Target, the putative HNH nuclease YajD from Brochothrix thermosphacta: MVMFMINRITIEHNKVVKEKTNEQKRSEYYKSYNKYRNETASEYVKFYKSQKWVNMRAFVMAQNNWICQHCLLNEHVVHADVVDHIVPSRVDWSKRLELTNLQSLCDSCHKVKTLEDKKKYGL

Starting minibinder, 93 residues: MIITLKEYKEIREKYVAKPMKEISKKFLKLIAKNGGKITKEIFKRIVDSIKEEGAKAYEETGDKKVAFVFYLLINQYKEANNKKLYNLLKQAA

The site centres on target loops bearing Asn65, Trp66, Ile67 and the stretch from Glu75 to His79. The binder meets them mainly through its N-terminal segment and helices 1 and 3. The structures are computed, so every effect on binding is a prediction rather than a measurement. Each mutant is made from, and compared with, the baseline: the best design so far. Replacements always refer to the binder.

Problem: What does L5F/F68Q/N75F do to the starting design?

Solution: The mutant is predicted to bind much more weakly. In the baseline, binder Leu5 and Phe68 both touch target Val77, while binder Asn75 hydrogen-bonds to target His79. The mutant cannot be placed reliably, and no single replacement can be blamed.

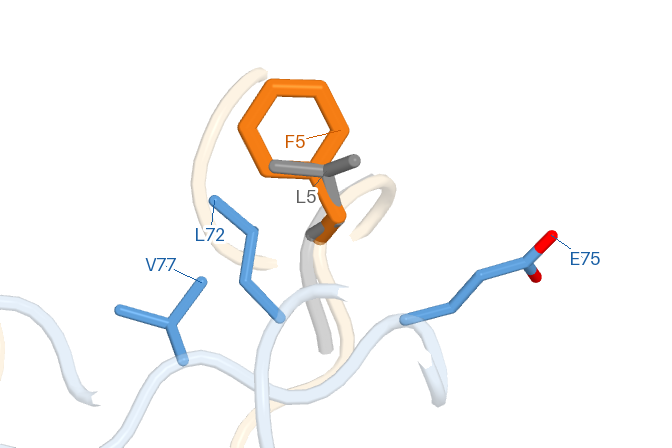
L5F beside target Leu72, Glu75 and Val77, with the old side chain gray, the new one orange and target residues blue. Throughout, dashed lines are the polar contacts of just the one model drawn; the description keeps to bonds found in a majority of the models.

Problem: How does Y8W/F68V/Y71N fare?

Solution: Much weaker binding is predicted. Binder Tyr8 normally rests against target Ile67 and Val77, and binder Phe68 and Tyr71 meet target His79. No dependable complex emerges, perhaps because enlarging one ring and removing two spoils that fit.

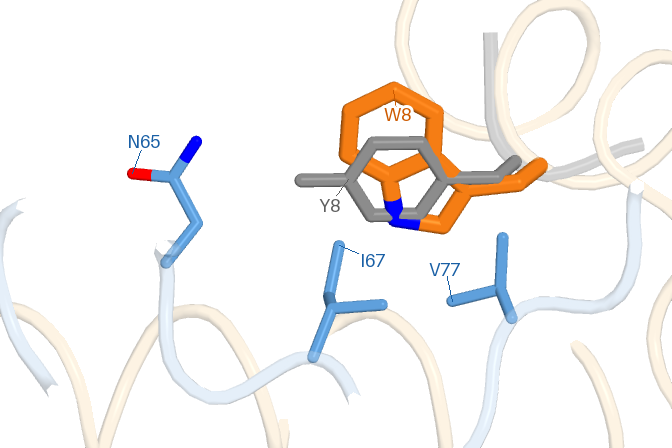
Y8W near target Asn65, Ile67 and Val77.

Problem: What follows from L72V alone?

Solution: It is predicted to bind far more weakly. Binder Leu72, on helix 3, lies against target Trp66 and His79. Valine is shorter and less suited to helices, so it may fail to fill that space, although the modelled complex is too uncertain to show this.

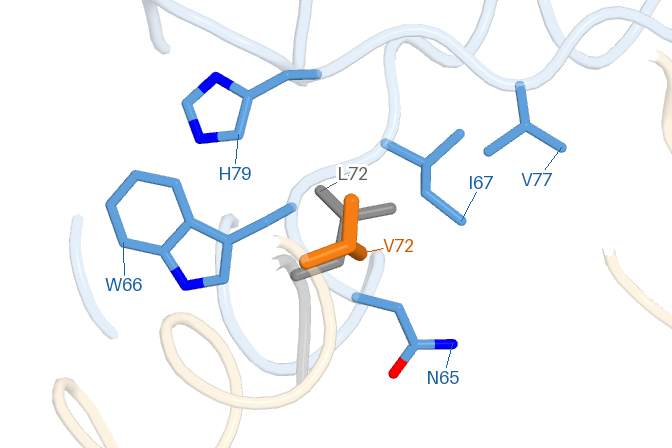
L72V near target Trp66, Ile67 and His79.

Problem: How does I2V/I3Q/L5V change binding?

Solution: The prediction is much weaker binding. Binder Ile2, Ile3 and Leu5 cover target Glu75 through Val78, the latter two adding backbone hydrogen bonds. Smaller or more polar side chains may support this pairing poorly, but the mutant's contacts are uncertain.

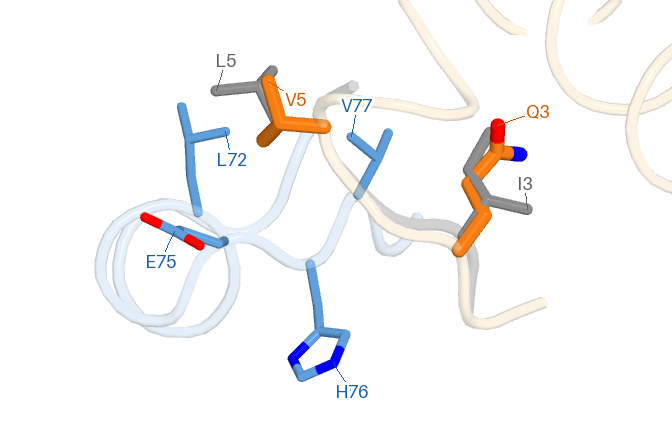
L5V and I3Q beside target Leu72, Glu75, His76 and Val77.

Problem: What is expected of I3Y/L72V/K84A?

Solution: This mutant is predicted to bind far more weakly. The original side chains touch target Val77, Trp66, His79 and Ala62, and the new ones have no trustworthy placement. L72V is damaging by itself, so the other replacements cannot be judged.

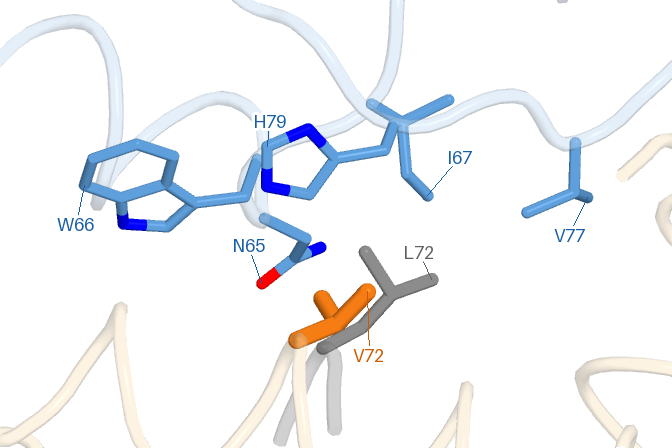
L72V with target Trp66, Val77 and His79.

Problem: Where does F68Y/N75R/K84E stand?

Solution: Modelled binding is much weaker. The mutant adds a hydroxyl where binder Phe68 meets target Val77, Val78 and His79, puts a long cation beside target Trp66, and reverses a charge near target Ala62. Without a reliable complex, the cause stays open.

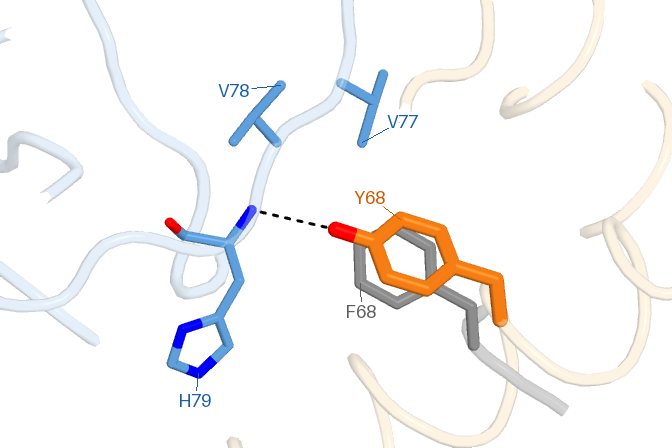
F68Y beside target Val77, Val78 and His79.

Problem: What happens with F70W/N75S/Q76K?

Solution: The mutant is predicted to bind much more tightly and becomes the baseline. Binder Lys76 keeps glutamine's hydrogen bond to target Asn65 and adds packing against target Ala62 and Trp66, plausibly through its long hydrocarbon stem. Binder Ser75 still touches target Trp66 but lacks the bond to target His79, and binder Lys84 loses its packing against target Ala62. Neither residue at binder position 70 makes lasting contact. The contacts point toward Lys76, but its contribution is not isolated.

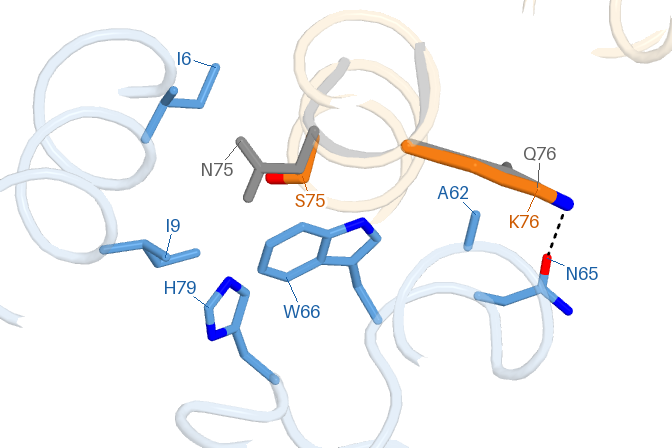
Q76K and N75S near target Ala62, Asn65, Trp66 and His79, with the old binder laid onto the new pose.

Problem: What is the effect of Y71F?

Solution: Predicted binding is about the same, and the baseline keeps tyrosine. Binder Phe71 retains the contact with target His79 and also touches target Ile9. The hydroxyl therefore seems to contribute little.

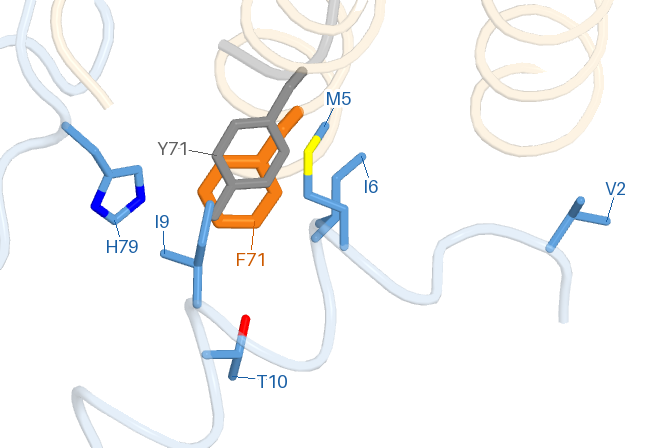
Y71F near target Ile6, Ile9 and His79.

Problem: How does L5F/K64L/F68M compare?

Solution: It is expected to bind much more weakly. Binder Lys64 has no consistent target partner, whereas binder Leu5 and Phe68 both meet target Val77. Reshaping that pair is a plausible cause, though there is no credible complex to confirm it.

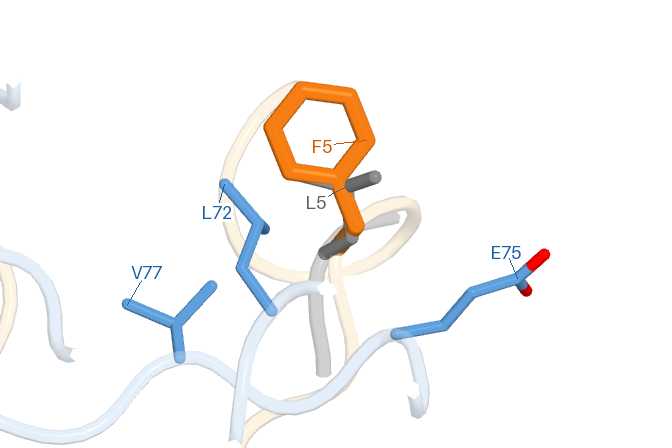
L5F with target Leu72, Glu75 and Val77.

Problem: What does L72M do?

Solution: Weaker binding is predicted. Methionine keeps leucine's contacts with target Trp66 and His79 and reaches target Ile67, while binder Ser75 gains a hydrogen bond to His79. However, binder Ile3, Tyr8 and Phe68 lose packing against target Val77, Ile67 and His79, respectively. The longer side chain may fit at its neighbours' expense.

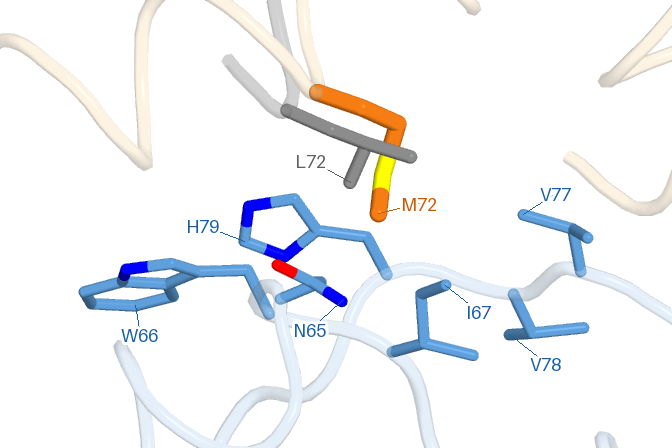
L72M among target Trp66, Ile67, Val77 and His79.

Problem: How does the baseline respond to S75D?

Solution: The mutant is predicted to bind far more weakly. Binder Ser75 sits against target Trp66, and aspartate leaves the docking uncertain. A carboxylate is costly to strip of water, which may make it a poor neighbour for that ring.

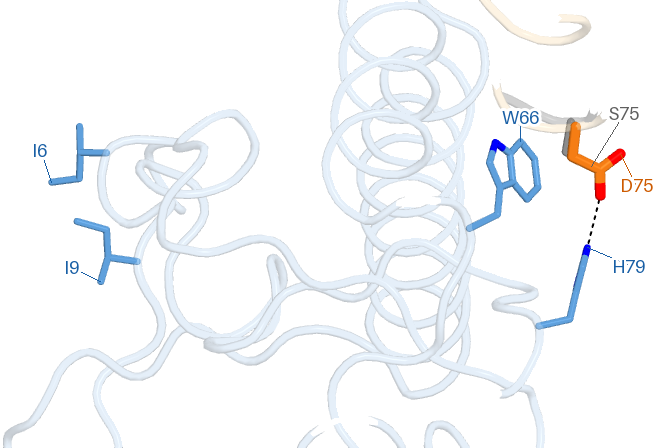
S75D near target Ile9, Trp66 and His79.

Problem: What comes of K76Y?

Solution: Computed binding is much weaker. Like lysine, binder Tyr76 touches target Ala62 and Trp66, but it hydrogen-bonds to the Ala62 backbone instead of target Asn65. The lost bond or the rigid ring's bulk could be responsible.

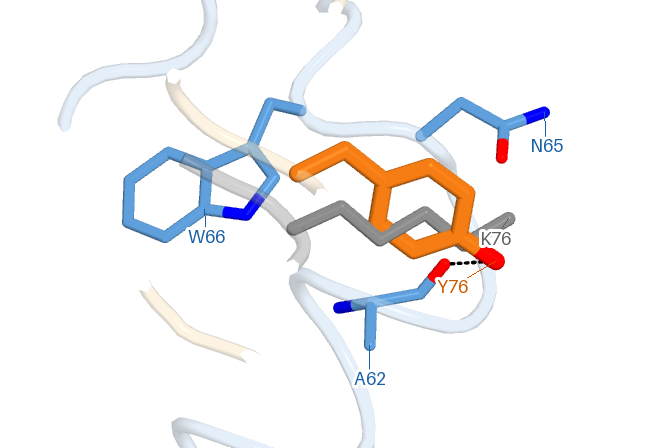
K76Y beside target Ala62, Asn65 and Trp66.

Problem: What does S75N, a return to the starting residue, do?

Solution: This mutant is predicted to bind more tightly and is carried forward. Both side chains rest against target Trp66, so the contacts do not explain the gain. The result suggests that the earlier triple mutant improved despite N75S.

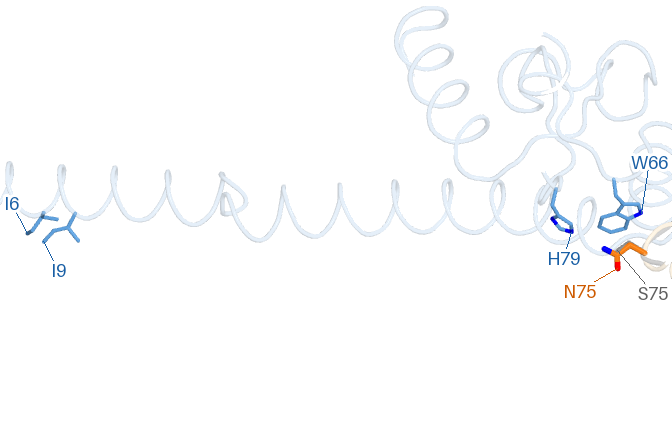
S75N near target Ile9, Trp66 and His79.

Problem: How does L72R/N75E/E79D perform?

Solution: Far weaker binding is expected. All three original residues touch target Trp66, and the mutant finds no convincing position. Adding two charged groups around that ring while shortening binder Glu79 probably disrupts the packing.

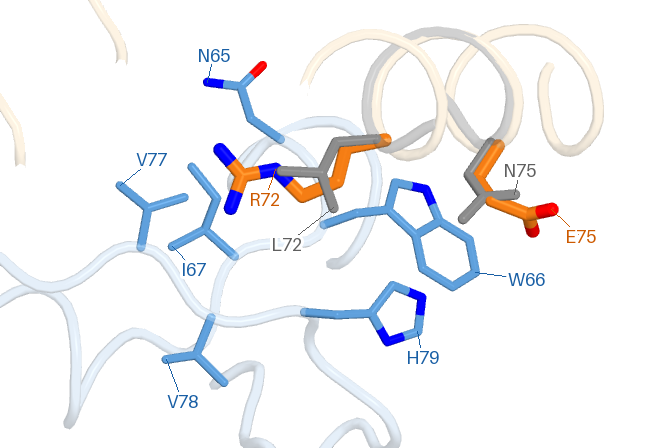
L72R and N75E near target Trp66 and His79, with the mutant laid onto the earlier design's pose.

Problem: What results from K76R?

Solution: It is predicted to bind much more weakly. Binder Arg76 keeps the hydrogen bond to target Asn65, trades packing against target Ala62 for a bond to its backbone, and leans on target Asn65 and Trp66. These contacts do not explain the loss, though the broader tip may fit less well.

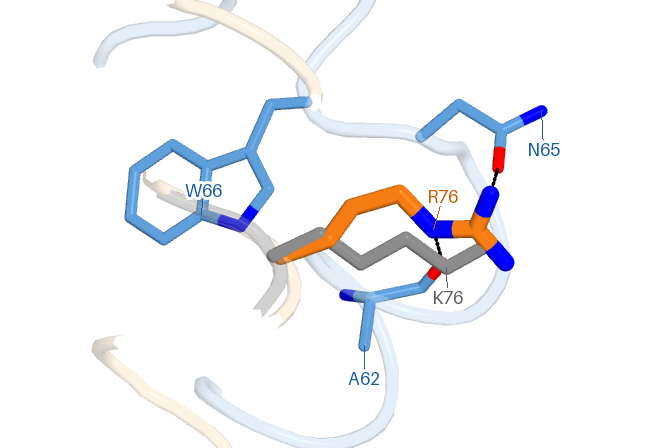
K76R beside target Ala62, Asn65 and Trp66.

Problem: What is the outcome of F68Y/L72P/N75D?

Solution: Binding is predicted to be far weaker. The original residues cover target Trp66 and Val77 through His79; the new contacts cannot be assigned. Proline probably distorts binder helix 3, and aspartate at position 75 is already unfavourable alone.

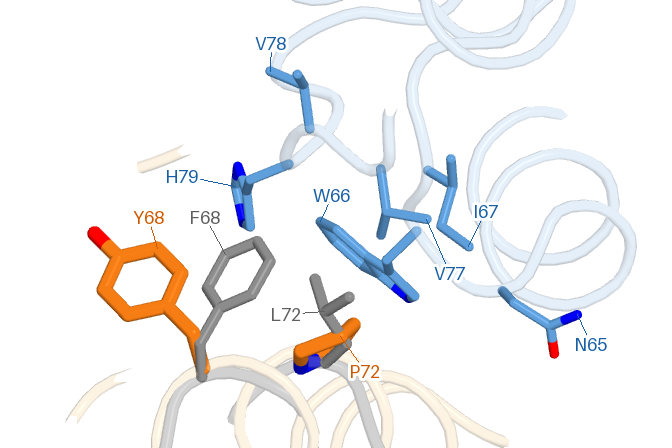
L72P and F68Y near target Trp66, Val77 and His79, with the mutant laid onto the earlier design's pose.

Problem: What does K84I change?

Solution: The mutant is predicted to bind more tightly and becomes the baseline. Binder Lys84, on helix 4, only grazes target Ala62, whereas isoleucine settles against target Ala58 and Phe59, a nonpolar patch that likely suits it. Binder Lys76 also gains packing against target Trp66, and binder Asn81 a hydrogen bond to target Asn55.

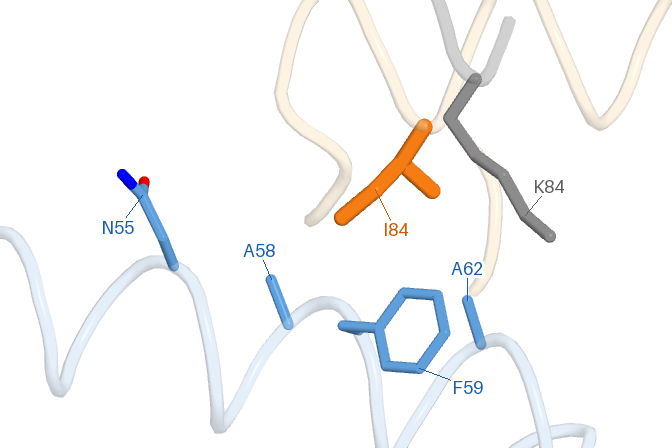
K84I near target Asn55, Ala58, Phe59 and Ala62.

The best design overall carries F70W/Q76K/K84I, has a confidently modelled interface and is predicted to bind much more tightly than the start: MIITLKEYKEIREKYVAKPMKEISKKFLKLIAKNGGKITKEIFKRIVDSIKEEGAKAYEETGDKKVAFVWYLLINKYKEANNKILYNLLKQAA

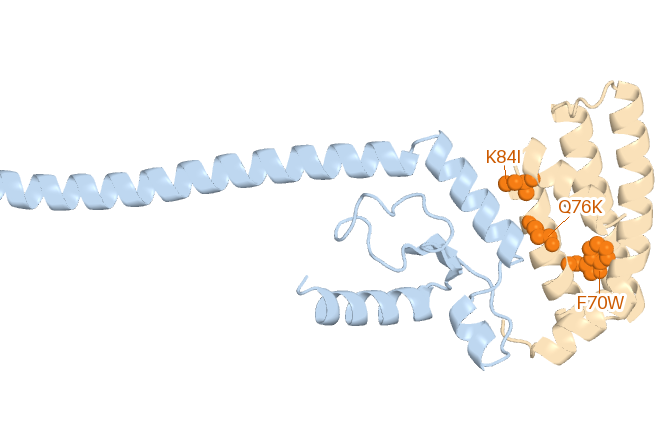
The final complex, with the target pale blue, the binder pale orange and side chains that differ from the start as orange spheres.

Against this target, the predictions favor closely fitted nonpolar side chains along the stretch from Glu75 to His79. Binder Ile2, Ile3, Leu5, Tyr8 and Phe68 supply them, supported by backbone hydrogen bonds to target Glu75 and Val77, although these positions are varied only in combination. Binder position 72 prefers leucine to valine or methionine, while position 71 accepts tyrosine or phenylalanine.

Around target Trp66, the favored binder residues are Asn75 and Lys76, which in the final model pack against the ring alongside binder Glu79 and hydrogen-bond to target His79 and Asn65, respectively. Isoleucine at binder position 84 extends the interface to target Ala58 and Phe59. The predictions argue against aspartate at binder position 75, tyrosine or arginine at 76, and reshaping several of the residues around target Val77 at once.